# A nanobody against a Pseudomonas short-chain dehydrogenase

Target, a short-chain dehydrogenase from Pseudomonas (possibly one domain of it): MGDVIALEGCQVVQPCEPQMDELTHVLLLEVLTSLVQMRDQETDALRHANLASVTSSLGSIISRHEPQEGA

Starting nanobody, numbered sequentially rather than by an antibody scheme: EVQLVESGGGLVQPGGSLRLSCAASGYGFSDLSYGWYRQAPGKGREFVAAIYSSGSTVYADSVKGRFTISRDNSKNTVYLQMNSLRAEDTAVYYCAAIDFGDDVKIYWGQGTQVTVSS

Co-folded model of the target and the binder:
Amino acid sequence: MGDVIALEGCQVVQPCEPQMDELTHVLLLEVLTSLVQMRDQETDALRHANLASVTSSLGSIISRHEPQEGA
Amino acid sequence: EVQLVESGGGLVQPGGSLRLSCAASGYGFSDLSYGWYRQAPGKGREFVAAIYSSGSTVYADSVKGRFTISRDNSKNTVYLQMNSLRAEDTAVYYCAAIDFGDDVKIYWGQGTQVTVSS
Repeated sequence: MGDVIALEGCQVVQPCEPQMDELTHVLLLEVLTSLVQMRDQETDALRHANLASVTSSLGSIISRHEPQEGA
Repeated sequence: EVQLVESGGGLVQPGGSLRLSCAASGYGFSDLSYGWYRQAPGKGREFVAAIYSSGSTVYADSVKGRFTISRDNSKNTVYLQMNSLRAEDTAVYYCAAIDFGDDVKIYWGQGTQVTVSS
């Protein structure tokens, strides 16, 4: 079972990903914000493209690991 | 284009409360995530709190338990309720709108000053 663990409680299609802890999430948001600022200030086309790739990847990681609504 | 206007800042005594508002206009409000950042004099911009389009929230440790971020999609407005304010909370507070698309975009407001002083 590589991709999806078909557990007895997981009958619908849903990923069983571990939750990202809140401190790690905050740190990644701070890094993303800084990198976006650097990207937007970058005038060299190659460096800008590299920063755009990094910020896109980091943004995807963060949005995939949104905290679940808690009680 | 997304425009953000912060309000609700001011001078307050330690232990007091303020509620910041961030009115958003333009691009579809309910699809974006929002955050509050702050910048004290001579320091870098610091993350305070965020609320995702799903309604999930994230807080910096320094404000957890004292600040509450919320959103009202019917009013296109994000709030930051700040309680038990301390001198170290003194800063310019910025609202940010975050588009987590393929090309991450962050839109900033102009900032609103919060001063906690006796």

All structures and binding outcomes described here came from computational prediction, not from measurement.

## CDR2 and the helical face

The first variant combined S30D, Y52R and V58I, and was predicted to strengthen binding. The binder's Tyr52 had hydrogen-bonded to the target's His25 and rested against Glu66 and Pro67. Arg52 kept the His25 bond, formed a salt bridge with Glu66, and reached the target backbone at Ile62, Ser63 and His65. Arginine suits such a helix end, where exposed carbonyls can accept its hydrogen bonds.

The binder's Ile58 covered the same target residues as valine (Glu22, His25 and Pro67), and position 30 made no steady contact before or after. Arg52 was thus the likeliest contributor, though it was not tested alone. This variant became the template, the design on which further swaps were made.

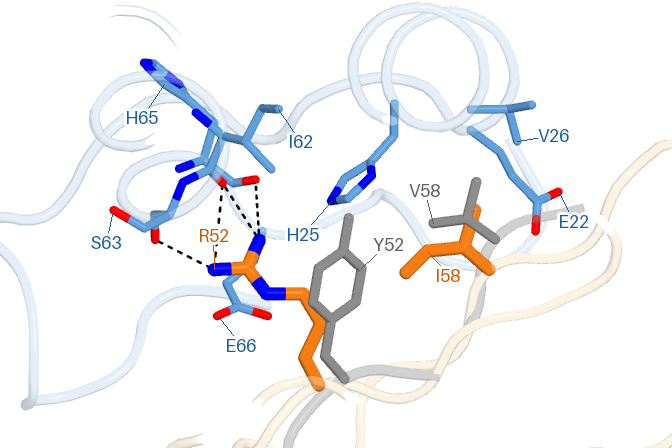
Y52R and V58I near the target's Glu22, His25, Ile62, Ser63 and Glu66, with old side chains in gray, new ones in orange and target residues in blue. Here and below, any dashes link polar atoms that lie close in one sampled model; the text follows the consensus of the predictions, so the two can differ.

L32Y, S33A, T57R and I106V together were predicted to be helpful. The binder's CDR1 positions 32 and 33 stayed out of steady contact, and Arg57, like the threonine before it, only grazed the target's Glu22. In CDR3, Val106 lay against the target's Thr33 and Val36 as isoleucine had, while the binder's Phe100 gained a contact with the target's Leu29. The loops may have settled more snugly, but no single swap could be credited. All four entered the template.

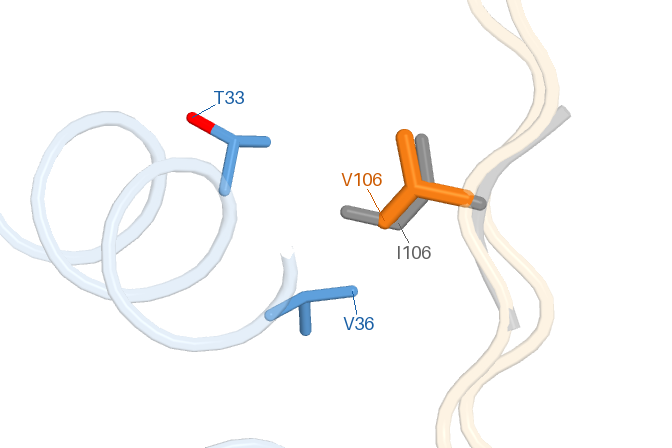
I106V beside the target's Thr33 and Val36.

A variant carrying I58W, D102S, D103W and V104H was predicted to weaken binding severely. It yielded no reliable bound structure, so only the old contacts could be read. The binder's Ile58 had fitted against the target's Glu22, His25 and Pro67. In CDR3, Asp103 had paired with the target's Arg39, and Val104 had touched its Leu32 and Val36. Bulky rings may have crowded these sites, and the template was kept.

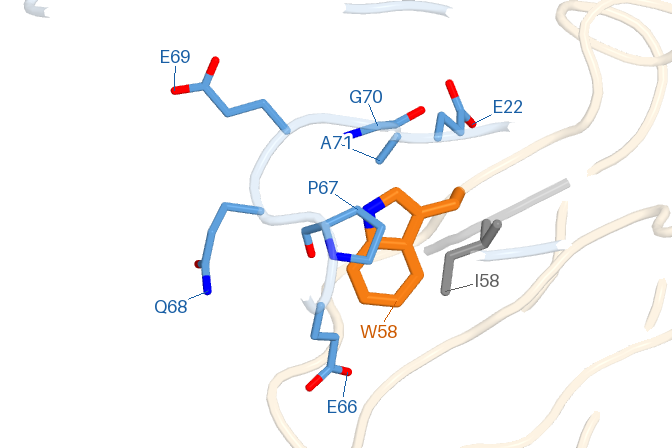
I58W with the target's Glu22 and the stretch from Glu66 to Ala71.

## The CDR3 loop and its CDR2 neighbors

G101S alone was predicted to be harmless but no help. Neither glycine nor serine at this CDR3 position touched the target steadily, and the loop apparently tolerated a small side chain. Gly101 stayed.

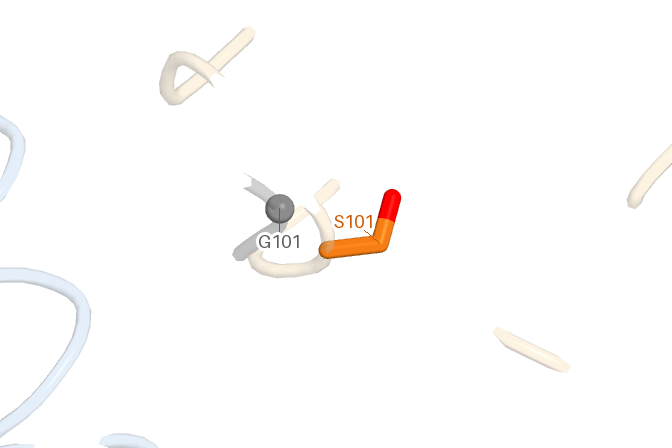
G101S, with no target residue close enough to be drawn.

Predicted binding was also about the same with D103N. The binder's Asp103 had formed a salt bridge with the target's Arg39, and asparagine replaced it with a hydrogen bond. A neutral partner therefore seemed sufficient, perhaps because water screens an exposed charge pair. The template retained aspartate.

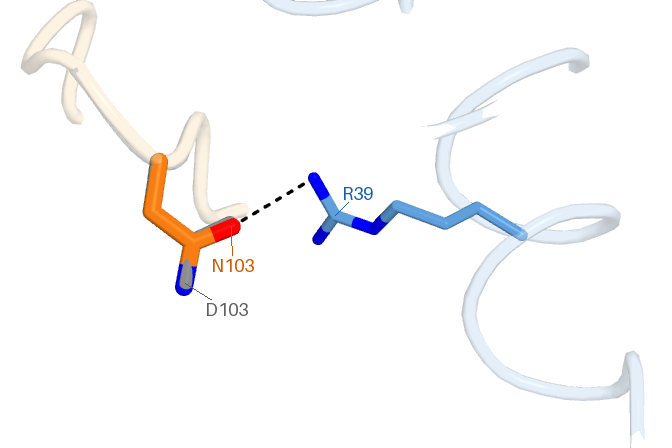
D103N next to the target's Arg39.

The combination of R52S, S54T and D102T was predicted to be very harmful. The binder's Ser52 was too short to reproduce arginine's bonds to the target's His25, Glu66 and backbone. Thr54 lost serine's hydrogen bond to Glu66, and the binder's unchanged Ser56 let go of that glutamate too. In CDR3, Thr102 preserved the backbone bond to the target's Ser56. The damage therefore appeared to lie in CDR2's polar network, and the variant was dropped.

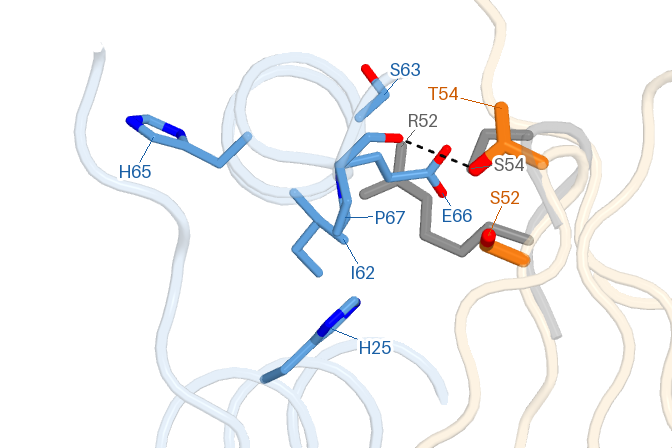
R52S and S54T near the target's His25, Ile62, Ser63 and Glu66.

F100Y, D102R and V104F were predicted to weaken binding sharply as a set, and no dependable complex emerged. The binder's Phe100 had nestled between target helices, among Leu29, Leu32, Gly59, Ile62 and Ser63. A hydroxyl might be hard to bury there, and a ring might not fit in place of Val104. Arg102 also reversed a charge in the loop facing the target's Arg39. These possibilities could not be separated, and none of the swaps was kept.

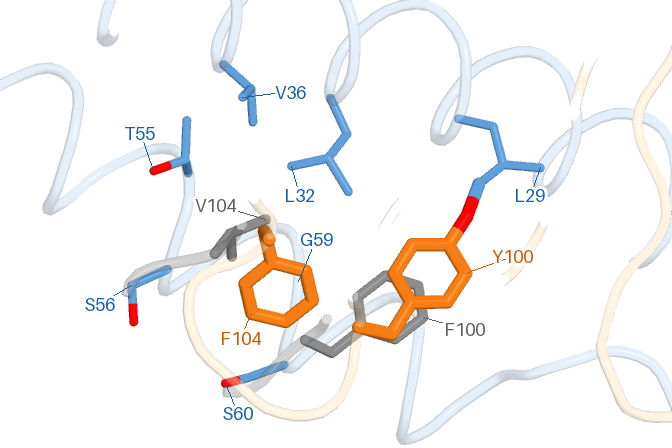
F100Y and V104F among the target's Leu29, Leu32, Val36, Thr55 and Gly59.

## CDR1 and the interface rim

The single swap G28I was predicted to strengthen binding. Neither residue at this CDR1 position made steady contact with the target. Elsewhere, however, the binder's Asp31 gained a hydrogen bond to the target's Ser63, and the framework residue Tyr37 bonded to the target's Leu29 backbone and leaned against its Thr33. Replacing flexible glycine with a branched residue may have steadied CDR1 in a useful shape. Ile28 joined the template.

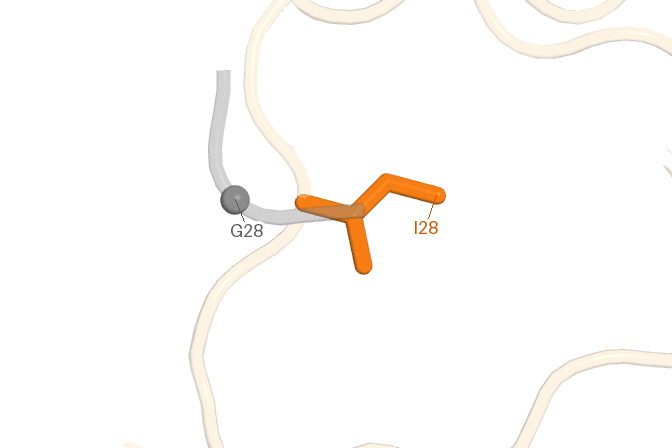
G28I, with no target residue near enough to be shown.

Restoring three starting residues through A33S, R57T and I58V was predicted to be harmful. The binder's position 33 still made no steady contact, position 57 remained marginal, and Val58 kept isoleucine's partners while adding the target's Val26. Yet the recently gained contacts of the binder's Asp31 and Tyr37 disappeared. The swapped residues' own contacts did not explain the decline, which may have reflected a shift in how the loops sat. The template stood.

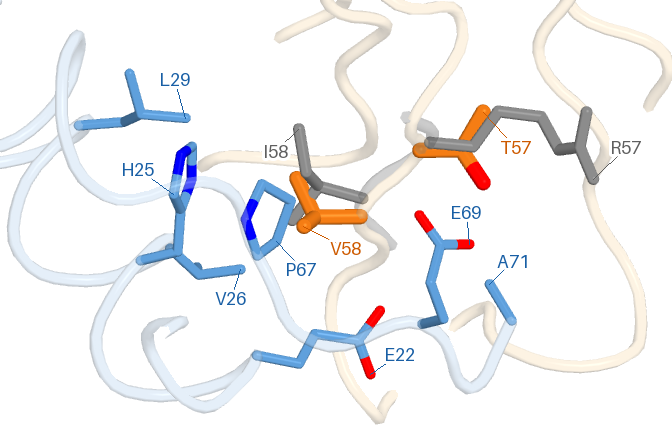
I58V and R57T near the target's Glu22, His25, Val26 and Pro67.

## The hydrophobic surface beneath CDR3

On its own, F100W was predicted to weaken binding greatly, leaving no credible bound arrangement. The binder's phenylalanine had occupied the mostly nonpolar hollow lined by the target's Leu29, Leu32, Gly59 and Ile62. Tryptophan's larger ring system probably fitted that space less well, and Phe100 remained.

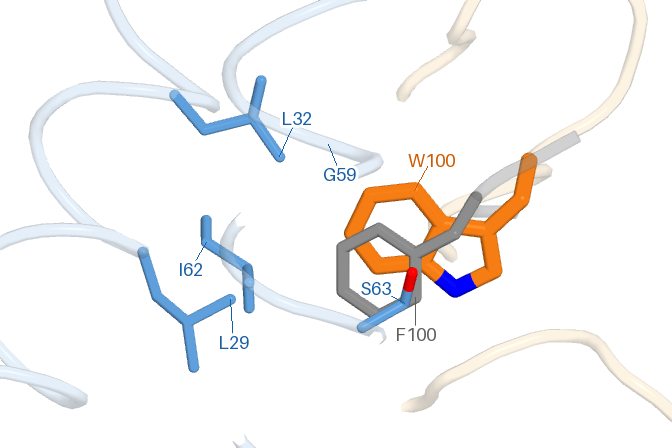
F100W among the target's Leu29, Leu32, Gly59, Ile62 and Ser63.

V104E, another lone swap, was predicted to be highly harmful and likewise gave no trustworthy complex. The binder's Val104 had pressed against the target's Leu32 and Val36 while its backbone bonded to Arg39. Although that arginine offered a nearby positive charge, glutamate presumably paid too much for shedding water beside nonpolar side chains. Valine was retained.

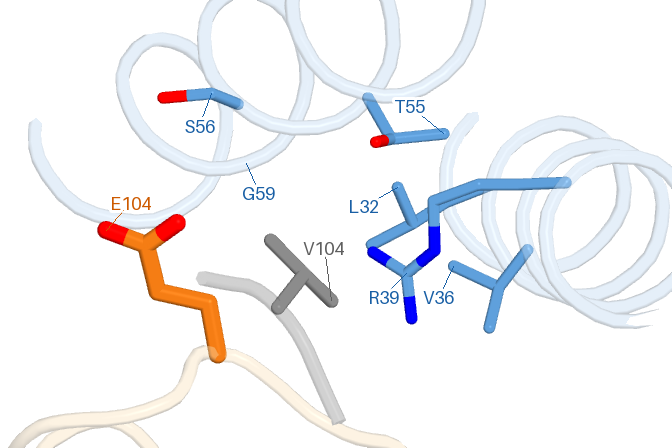
V104E, laid onto the template's pose, near the target's Leu32, Val36 and Arg39.

## CDR2 and CDR3 in combination

A large weakening of binding was predicted for R52Y, I58V, G101S and V106I. The binder's Tyr52 held the target's His25 but lacked arginine's salt bridge to Glu66 and its backbone bonds. Val58 lost touch with the target's Pro67, Ser101 made no steady contact, and Ile106 met the same residues as valine. Hydrogen bonds from the binder's Asp31, Tyr37 and Ser56 also vanished. The loss of Arg52 was the leading suspect, though unproven, and the template was unchanged.

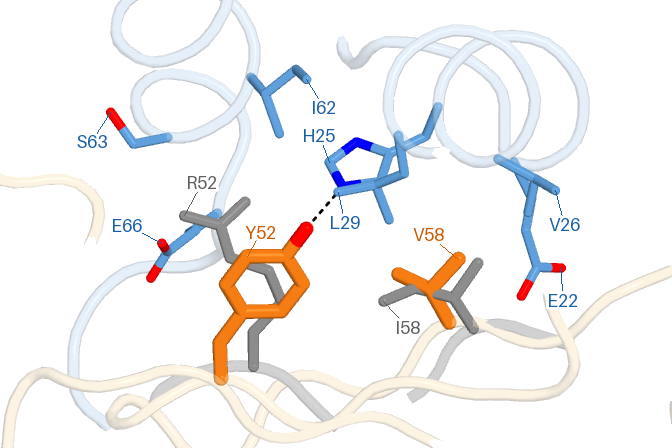
R52Y and I58V near the target's Glu22, His25, Ile62, Ser63 and Glu66.

Joining R52Y and I58V to F100W and V104M was also predicted to be very harmful. The binder's Tyr52 again lacked arginine's network, while Val58 kept isoleucine's contacts. This time Trp100 was placed in the hollow, but without touching the target's Leu29. Met104 kept the target's Leu32 and the bond to Arg39, yet traded Val36 for Thr55. The larger side chains could evidently be modelled in place, but seemed to match the surface poorly. This variant was set aside.

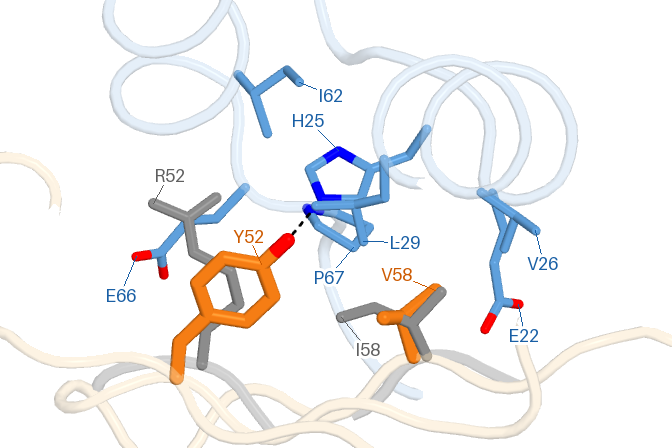
R52Y and I58V beside the target's Glu22, His25, Ile62, Glu66 and Pro67.

With S54K, I98T and V104D, binding was predicted to weaken drastically, and no convincing complex was obtained. The binder's Ser54 had hydrogen-bonded to the target's Glu66, and Ile98 had rested on its Thr33. Asp104 again brought an acid to the nonpolar site held by valine, echoing V104E, although the other swaps may have contributed. None was adopted.

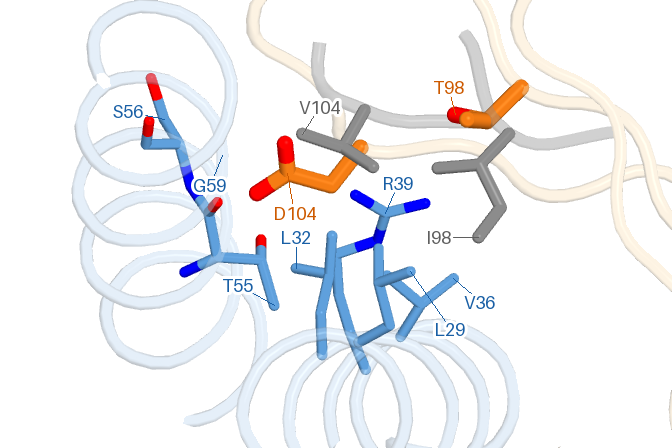
V104D and I98T, laid onto the template's pose, near the target's Leu29, Leu32, Val36 and Arg39.

I58V by itself was predicted to leave binding essentially unchanged. The binder's Val58 covered the target's Glu22, His25 and Pro67, as isoleucine had, and also touched Val26. The binder's Tyr37 lost its bond to the target's Leu29 backbone, and Trp108 its contact with the target's Thr33, at no evident cost. This suggested that earlier declines involving I58V depended on the accompanying swaps. Ile58 stayed in the template.

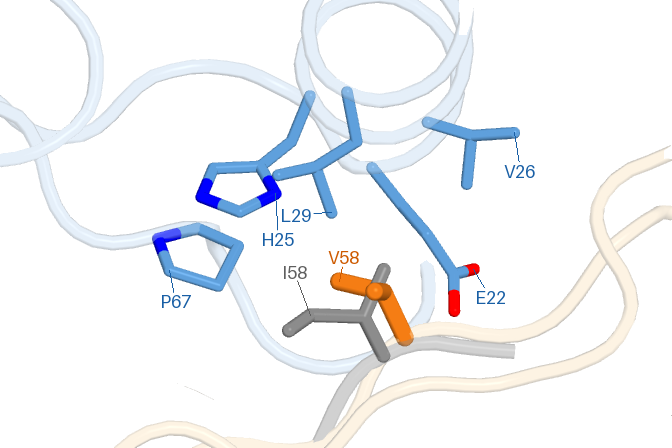
I58V with the target's Glu22, His25, Val26, Leu29 and Pro67.

D31H, R52H, S56W and V106Y were together predicted to weaken binding substantially. The binder's His31 lost aspartate's bond to the target's Ser63, and His52 scarcely reached that serine. Trp56 spread over the target's His25, Glu66 and Pro67 but gave up the hydrogen bond to Glu66. Tyr106 added hydrogen bonds to the target's Thr33 and contact with its Leu32, while the binder's Ile98 lost touch with that threonine. The new aromatic contacts apparently could not replace the polar network, and the variant was discarded.

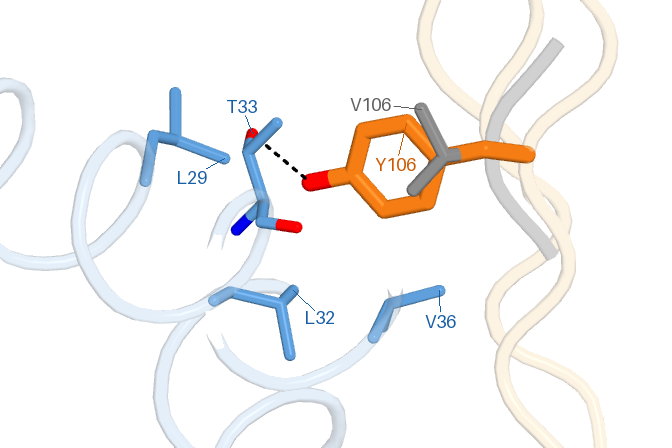
V106Y near the target's Leu29, Leu32, Thr33 and Val36.

## The assembled interface

The best design carried G28I, S30D, L32Y, S33A, Y52R, T57R, V58I and I106V. It was predicted to bind far more strongly than the starting nanobody, with a confidently modelled interface.

Final nanobody: EVQLVESGGGLVQPGGSLRLSCAASGYIFDDYAYGWYRQAPGKGREFVAAIRSSGSRIYADSVKGRFTISRDNSKNTVYLQMNSLRAEDTAVYYCAAIDFGDDVKVYWGQGTQVTVSS

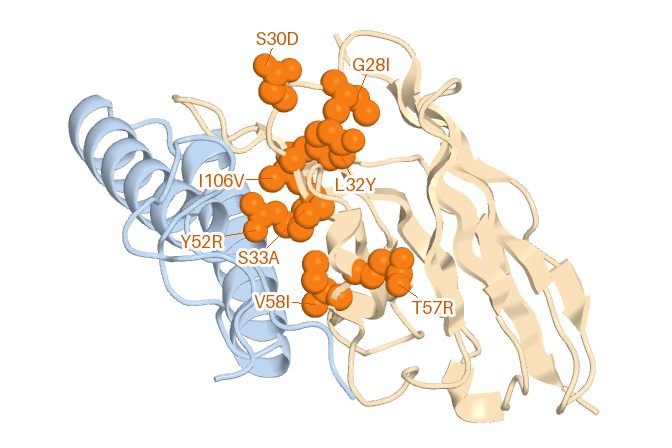
The whole final complex, with the target in pale blue, the binder in pale orange and side chains that differ from the start as orange spheres.

The predictions favored a polar network around the target's His25, Ser63 and Glu66. On the binder, this meant the long, positive Arg52, the small hydrogen-bonding Ser54 and Ser56, and Asp31 in CDR1. Every variant that removed Arg52 fared much worse, though always alongside other swaps.

Against the target's Leu29, Leu32, Thr33 and Val36, they favored closely sized nonpolar side chains: Phe100, Val104, Ile98 and Val106 of the binder. Its framework residues Tyr37 and Phe47 lay along the same helix, but were never varied. Binder position 58 accepted isoleucine or valine, position 103 aspartate or asparagine, and position 101 glycine or serine. Away from direct contact, isoleucine was preferred to glycine at position 28.

The predictions argued most directly against tryptophan at binder position 100 and an acid at 104. With less certainty, they also disfavored bulkier residues at 104 and swaps that stripped CDR2 of its bonds to the target's Glu66.